# A nanobody against DNA polymerase III subunit beta

The surface this nanobody covers on DNA polymerase III subunit beta, from Pseudomonadota, is made of a short strand, a helix bearing aromatic side chains, and a loop leading into a helix rich in charged residues. The target sequence may represent just one domain of the protein. Every structure and outcome here is a prediction, and none rests on a binding measurement.

Target: MIFGLSDAVVASLRQVFAEFPAIDRVLIFGSRAKGHFKDGSDIDLAVLAPGLSDADFTVLWSRLDDLPLVFKLDVLHWDRLGNERLKAKVLGEGRVLFESRQSTE

Starting nanobody: QVQLQESGGGLVQAGGSLRLSCAVSGITISDYDMYWYRQAPGKQRELVAIIEDDGSLDYADSAKGRFTISRDNTKNTVYLQMDNLKPEDTAVYYCNAIVRGLEYWGQGTQVTVSS

The two are predicted to dock like this:
């Protein structure tokens, strides 16, 4: 449906993110965000959550890794990155996959 | 727990060479992208080189042709071979990885290139 992902896959991802109130947004980036993906392309995600601790992010990561997806997930804690090249890539090509209710309609 | 420890820095004259090492524990380095960064006094930290999990290499323009990133998977160690060093290469060099979405840095190793 969106970004080459089924509604079921998108719903599964969003359900996990919704369990974490500290998440402001999750951006999808890379080939799927740019529309240059193939069926087996990775799902590249960046979690924008200034208040999410590293420990809670590890719980989030584990919840996502446990999902029964055939796709390889690559999930980043964007606010903990010092890698400026990667941060710029995410901001330049990222598209919103999830937003907290307080940030959107 | 993931730990990265750089070594091999020192004082060298311009035109000289150094090899930096980044000993890694807590992960298998061939499963991750590994990075070298540097930070000169008064400047922002900048990328130097990348070795991707599949072995693909990438370099900053300032490093191309002079620096070589490599790894030894049996020693779980990443290297940066620096040749034809210039005074502007003077910096603290850092090893870096992103593991399960979190970024890890070593403490850094000082490289000083005298004219």
């Amino acid at each position: 449906m969106i970004f080459g992902l089924s509604d079921a896959v998108v719903a599964s991802l969003r359900q996990v993110f919704a369990e974490f109130p500290a998440i402001d947004r999750v951006l999808i980036f890379g080939s799927r965000a740019k529309g240059h993906f193939k069926d087996g392309s990775d799902i590249d995600l960046a979690v924008l959550a200034p208040g999410l601790s590293d420990a809670d992010f590890t719980v989030l990561w584990s919840r996502l890794d446990d999902l029964p997806l055939v796709f390889k997930l690559d999930v980043l804690h964007w606010d903990r990155l010092g890698n400026e090249r990667l941060k710029a890539k995410v901001l330049g090509e990222g598209r919103v996959l999830f937003e907290s209710r307080q940030s959107t309609e | 727990q993931v730990q990265l420890q750089e070594s091999g820095g020192g004082l060298v004259q311009a035109g000289g060479s150094l090899r930096l090492s980044c000993a890694v524990s807590g992960i298998t380095i061939s499963d991750y992208d590994m990075y070298w960064y540097r930070q000169a006094p008064g400047k922002q930290r900048e990328l130097v080189a990348i070795i991707e999990d599949d072995g693909s290499l990438d370099y900053a323009d300032s490093a191309k042709g002079r620096f070589t990133i490599s790894r030894d998977n049996t020693k779980n160690t990443v290297y940066l071979q620096m040749d034809n060093l210039k005074p502007e290469d003077t910096a603290v060099y850092y090893c870096n990885a992103i593991v399960r979405g979190l970024e890890y840095w070593g403490q850094g190793t000082q490289v000083t290139v005298s004219s």

Numbering runs sequentially along each chain and follows no antibody scheme. Each mutant is made from, and compared with, the template, meaning the best design so far. The first template is the starting nanobody, which cannot be placed on the target with confidence.

## G101A

G101A, in CDR3, is predicted to bind more weakly than the template. The swap adds a methyl group and restricts the backbone, but neither design docks reliably, so there are no trustworthy contacts to explain the difference.

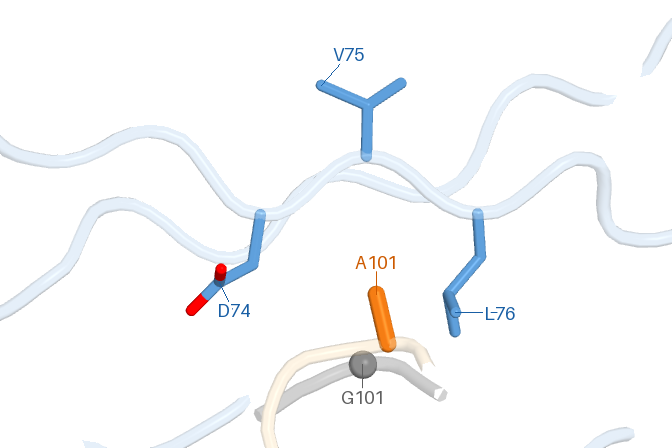
G101A near target D74, V75 and L76, with the old binder laid onto the new pose, the old side chain gray, the new one orange and target residues blue. These views use one predicted model apiece and draw its polar contacts as dashes; a bond that most other predictions lack is treated as absent in the text.

## D58K + R100Y + E103L

This mutant is expected to be a weaker binder. It reverses a charge in CDR2 and replaces two charged CDR3 residues with an aromatic and an aliphatic one. The pose remains uncertain, and no single swap can be blamed.

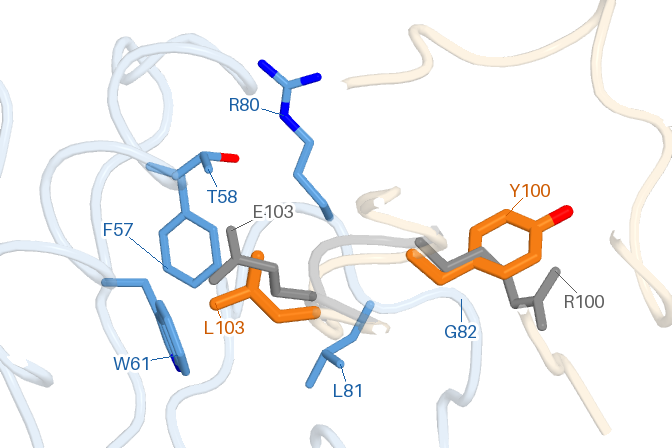
E103L and R100Y near target F57, W61, L81 and G82, with the old binder laid onto the new pose.

## D58T + I98A + L102F

Together these swaps are predicted to give tighter binding. A credible pose now appears, in which T58 of CDR2 grazes target R85, A98 lies lightly against target L76 and L86, and F102 just reaches target L76. Such light contacts do not reveal which swap matters. All three are carried forward as the new template.

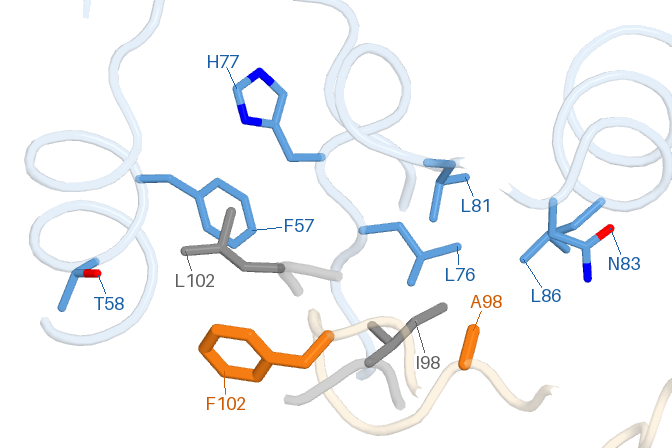
L102F and I98A with target F57, L76, L81 and L86.

## R100T

R100T leaves predicted binding about the same. The arginine sits near the like charge of target K72 and hydrogen-bonds through its backbone to target D74. Threonine removes that repulsion, makes a hydrogen bond to D74 and packs against target W61, while binder A98 settles onto target L76. These apparent gains bring no net advantage, and R100 stays.

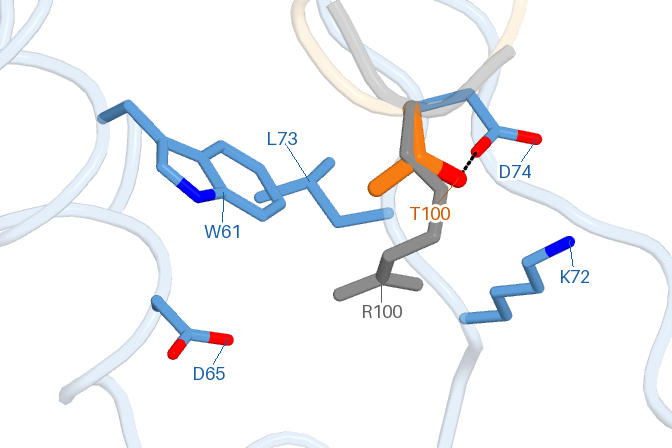
R100T with target W61, K72 and D74.

## Y35S

With Y35S in CDR1, the nanobody is expected to be a much weaker binder. The tyrosine lies against target N83 and R85, and with serine the model no longer finds a dependable pose. The broad ring probably supplies a packing surface that so short a side chain cannot replace.

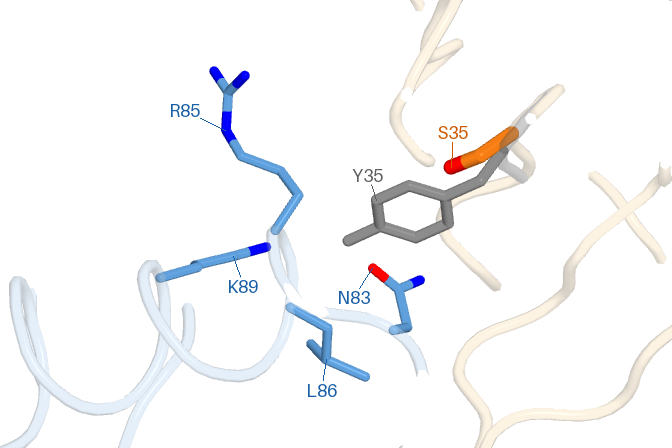
Y35S near target N83 and R85, with the mutant laid onto the template's pose.

## D31G

D31G is predicted to bind more tightly. Neither residue at this CDR1 position touches the target consistently, so contacts do not explain the gain. Losing a charge or freeing the backbone may help indirectly. G31 joins the template.

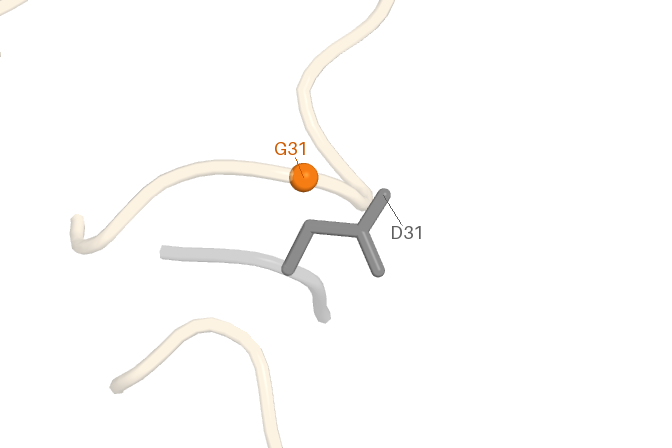
D31G, with no target residue close enough to be drawn.

## Y32N + F102V + E103N

Far weaker binding is predicted for this mutant. In the template, Y32 brushes target K72, F102 has no persistent contact, and E103 packs on target L81 and G82 while hydrogen-bonding to the backbone of G82 and N83. The mutant has no reliable pose. E103 has the most to lose, although the three swaps cannot be separated.

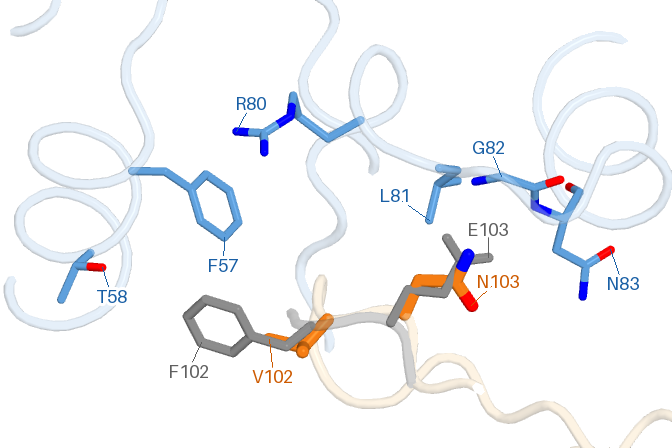
E103N and F102V near target F57, L81, G82 and N83, with the mutant laid onto the template's pose.

## I29V + T58D + A98I

This combination is expected to be a weaker binder. Position 29 stays clear of the target, D58 forms a salt bridge with target R85, and I98 packs against target L76, L81 and L86, more fully than alanine does. Binder R45 also pairs with target E84, and F102 and E103 gain packing.

However, binder D33 loses its salt bridge to target K89, and W105 leaves target G82. The restored residues may shift the nanobody enough to cost more than the new contacts repay.

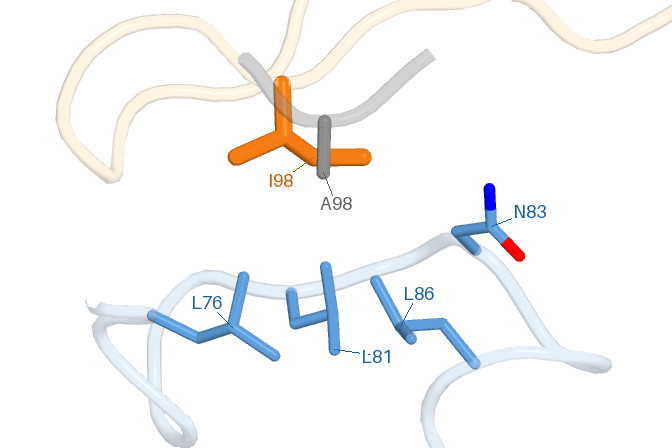
A98I with target L76, L81 and L86.

## I29V

On its own, I29V makes no clear difference to predicted binding. Neither side chain at this CDR1 position has a lasting target contact, and I29 is kept. This points to T58D, A98I or both as the likely cause of the previous loss.

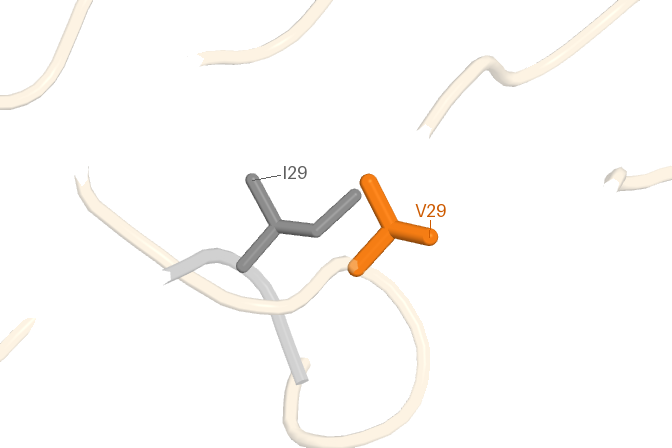
I29V, with no target residue near enough to be drawn.

## R100I

R100I is predicted to bind more weakly. In this template the arginine only skims target W61 and D74; isoleucine packs on W61 but no longer reaches D74. Since threonine, also branched, was tolerated in an earlier template and bonded to D74, a purely hydrophobic side chain may be a poor match for this partly acidic spot.

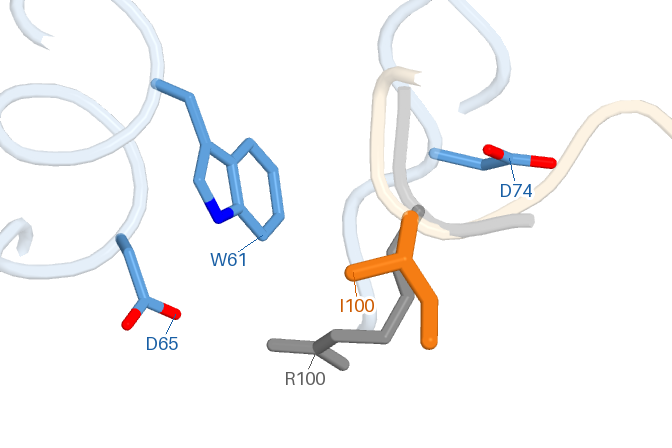
R100I with target W61, D65 and D74.

## G101A

Made in the current template, G101A is expected to be a much stronger binder. Glycine merely grazes target F57, D74, V75 and L76, whereas alanine packs against the rings of target F57 and W61. Next door, binder R100 gains a main-chain hydrogen bond with target V75.

The methyl group probably fills a small hydrophobic space and steadies CDR3 along the target strand. The same swap was unfavorable in the starting nanobody, so its value seems to depend on the intervening changes. A101 enters the template.

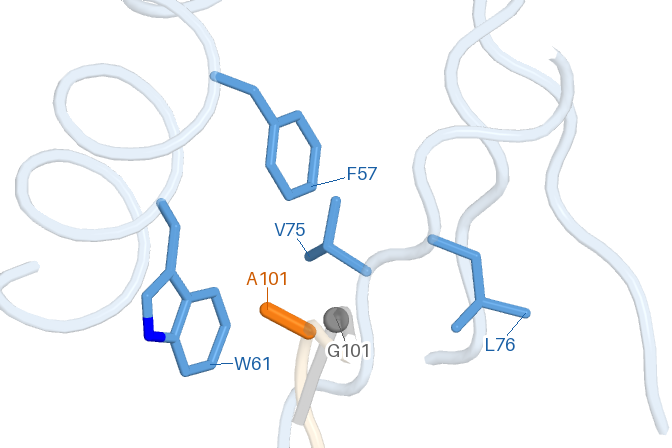
G101A with target F57, W61, V75 and L76.

## D33V + Y35I + A101P

This mutant is predicted to bind far more weakly. It removes the D33 salt bridge to target K89, the Y35 ring from target N83 and R85, and the alanine that sits on target F57 and W61. Proline also constrains the CDR3 backbone and lacks an amide hydrogen. No convincing pose survives, and any of the swaps could contribute.

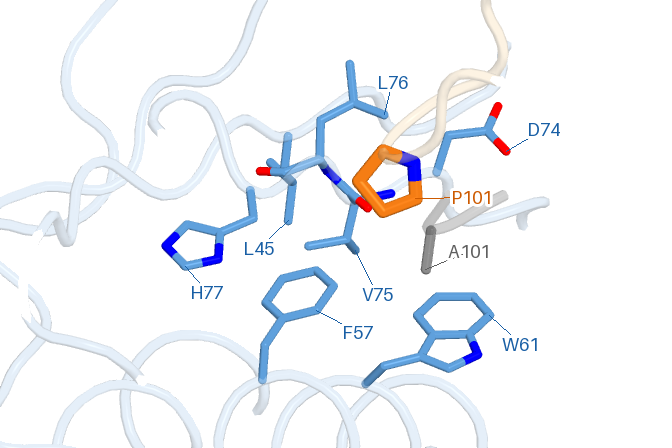
A101P near target F57, W61 and V75, with the mutant laid onto the template's pose.

## G31A + A98V + A101L

These three enlargements are expected to make a much weaker binder. A31 stays off the target, V98 extends its packing from target L76 to L81 and L86, and L101 still meets target F57 and W61.

The visible damage is at binder R100, which loses its salt bridge to target D65 and its backbone bonds to target D74 and V75, and ends up near the positive charge of target K72. Extra bulk at 98, 101 or both plausibly pushes CDR3 off the strand.

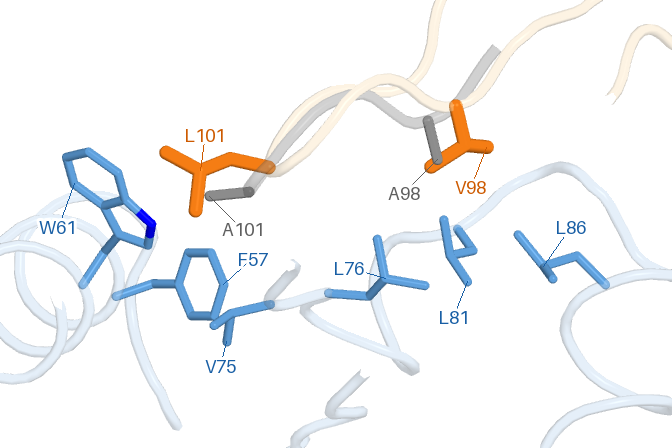
A101L and A98V with target F57, W61, L76, L81 and L86.

## R100N

Predicted binding weakens with R100N. Asparagine keeps the packing on target W61 and the backbone bonds to target D74 and V75, but it is short and neutral, and the salt bridge to target D65 disappears. That ion pair appears to be arginine's particular contribution in this template.

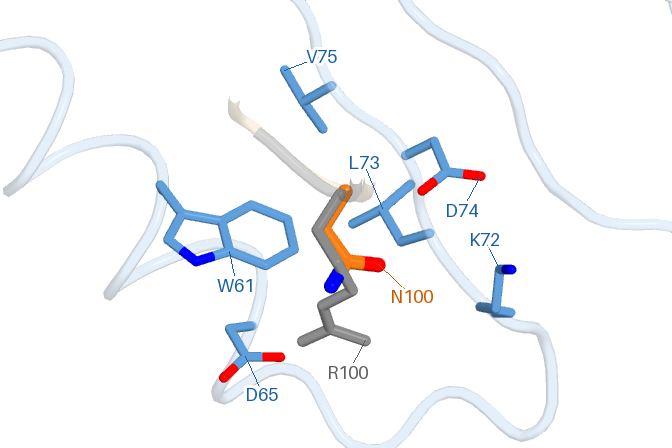
R100N with target W61, D65, D74 and V75.

## Y32E + Y35W + A101Y

A large drop in binding is predicted here. Y32 hydrogen-bonds to target K72 and packs against it, whereas E32 lies near the like charge of target D74. W35 keeps target N83 and R85 and adds L86. Y101 trades target F57 for V75 while staying on W61, and binder R100 loses its own W61 contact. Repulsion at 32 and crowding at 101 are both plausible causes; the tryptophan cannot be judged separately.

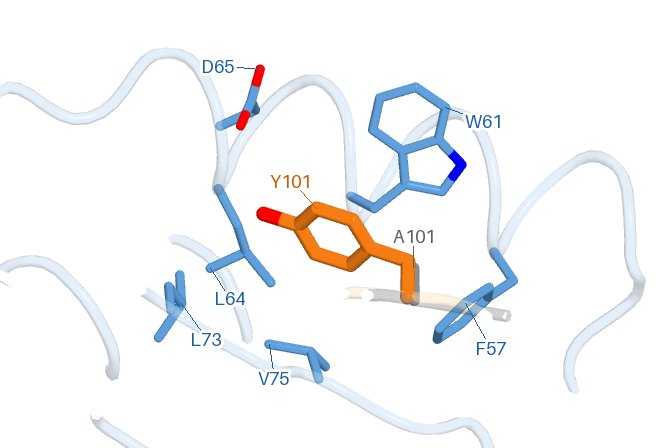
A101Y with target F57, W61 and V75.

## E103D

E103D is expected to be a far weaker binder. Although a methylene shorter, aspartate keeps the packing on target L81 and G82 and the bonds to the backbone of G82 and N83. Further along CDR3, however, R100 loses its links to target D65, D74 and V75, and A101 instead pairs its backbone with target V75 and H77. The shorter side chain seems to hold its site by pulling the loop out of register.

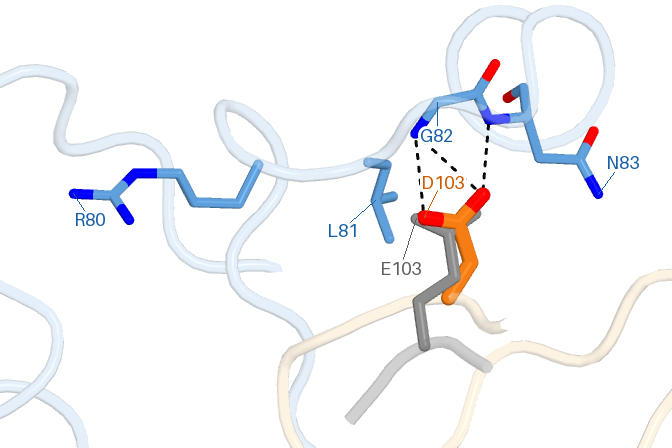
E103D with target L81, G82 and N83.

## E103L

E103L is also predicted to bind much more weakly. Leucine offers no side-chain hydrogen bonds to the backbone of target G82 and N83, and the pose becomes uncertain. Taken with the aspartate result, this suggests that the position needs both glutamate's polar tip and its reach.

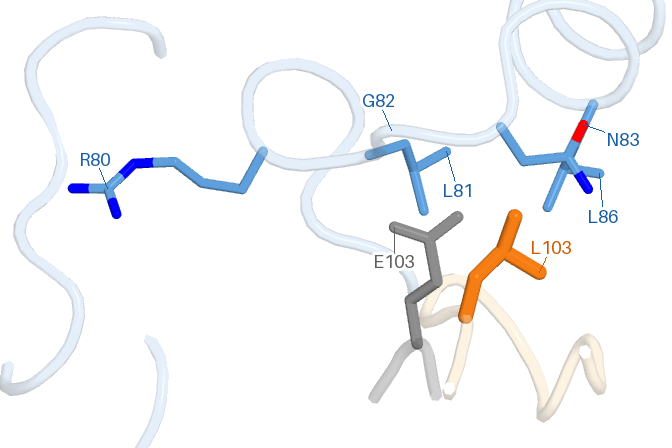
E103L near target L81, G82 and N83, with the mutant laid onto the template's pose.

## F102W

F102W is expected to bind about as well as the template. Phenylalanine rests on target W61, while tryptophan rests on target F57. One aromatic contact apparently substitutes for another on the same helix, and F102 is retained.

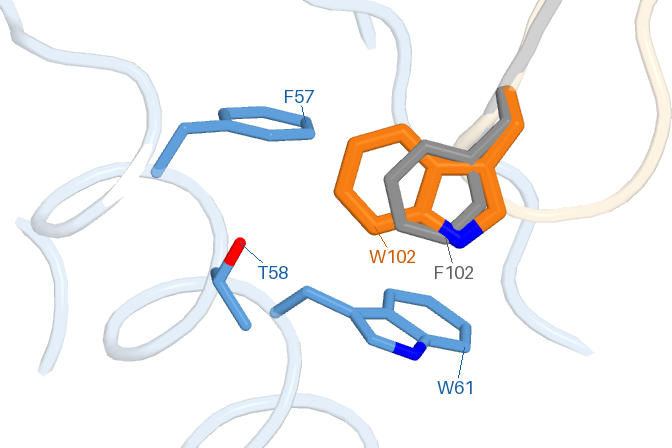
F102W with target F57 and W61.

## A101V

A101V is predicted to be a weaker binder. Valine stays on target W61 but exchanges F57 for V75, and binder R100 loses its backbone bond to target D74. The branched side chain is probably too bulky to let the loop lie as it does with alanine.

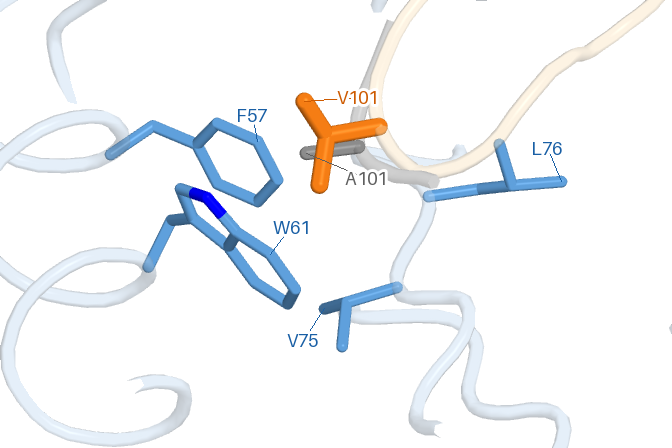
A101V with target F57, W61 and V75.

## What the target wants from a binder

The best design carries D31G + D58T + I98A + G101A + L102F. It has a confident modelled interface and is expected to be a much stronger binder than the starting nanobody.

Final nanobody: QVQLQESGGGLVQAGGSLRLSCAVSGITISGYDMYWYRQAPGKQRELVAIIEDDGSLTYADSAKGRFTISRDNTKNTVYLQMDNLKPEDTAVYYCNAAVRAFEYWGQGTQVTVSS

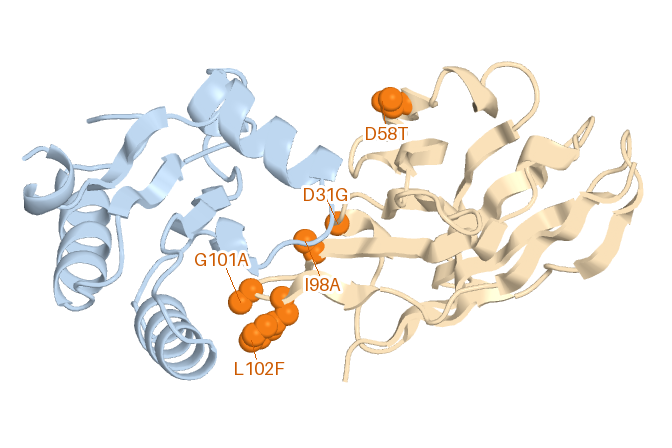
The final complex, with the target pale blue, the binder pale orange and the side chains that differ from the start as orange spheres.

The predictions favor a CDR3 that lies closely along the target strand. Alanine suits 101, against target F57 and W61, and probably 98, against target L76, though 98 was never changed alone. Arginine at 100 pairs with target D65 while its backbone bonds to D74 and V75. Position 102 accepts phenylalanine or tryptophan, and 103 favors glutamate, reaching the backbone of target G82 and N83.

Outside CDR3, the predictions favor the ring of Y35 on target N83 and R85, and glycine at 31 for reasons the contacts leave open. Binder Y32 and D33 meet target K72 and K89. Binder Y37, L47, I50, N96 and W105 complete the interface around target G82, N83 and R85, but were not varied.

The changes to avoid, on these predictions, are side chains larger than alanine at 101, a small residue at 35, a shorter or nonpolar one at 103, and loss of the arginine at 100 once it pairs with target D65. Added packing is a poor trade here when it displaces the backbone bonds and salt bridges already in place.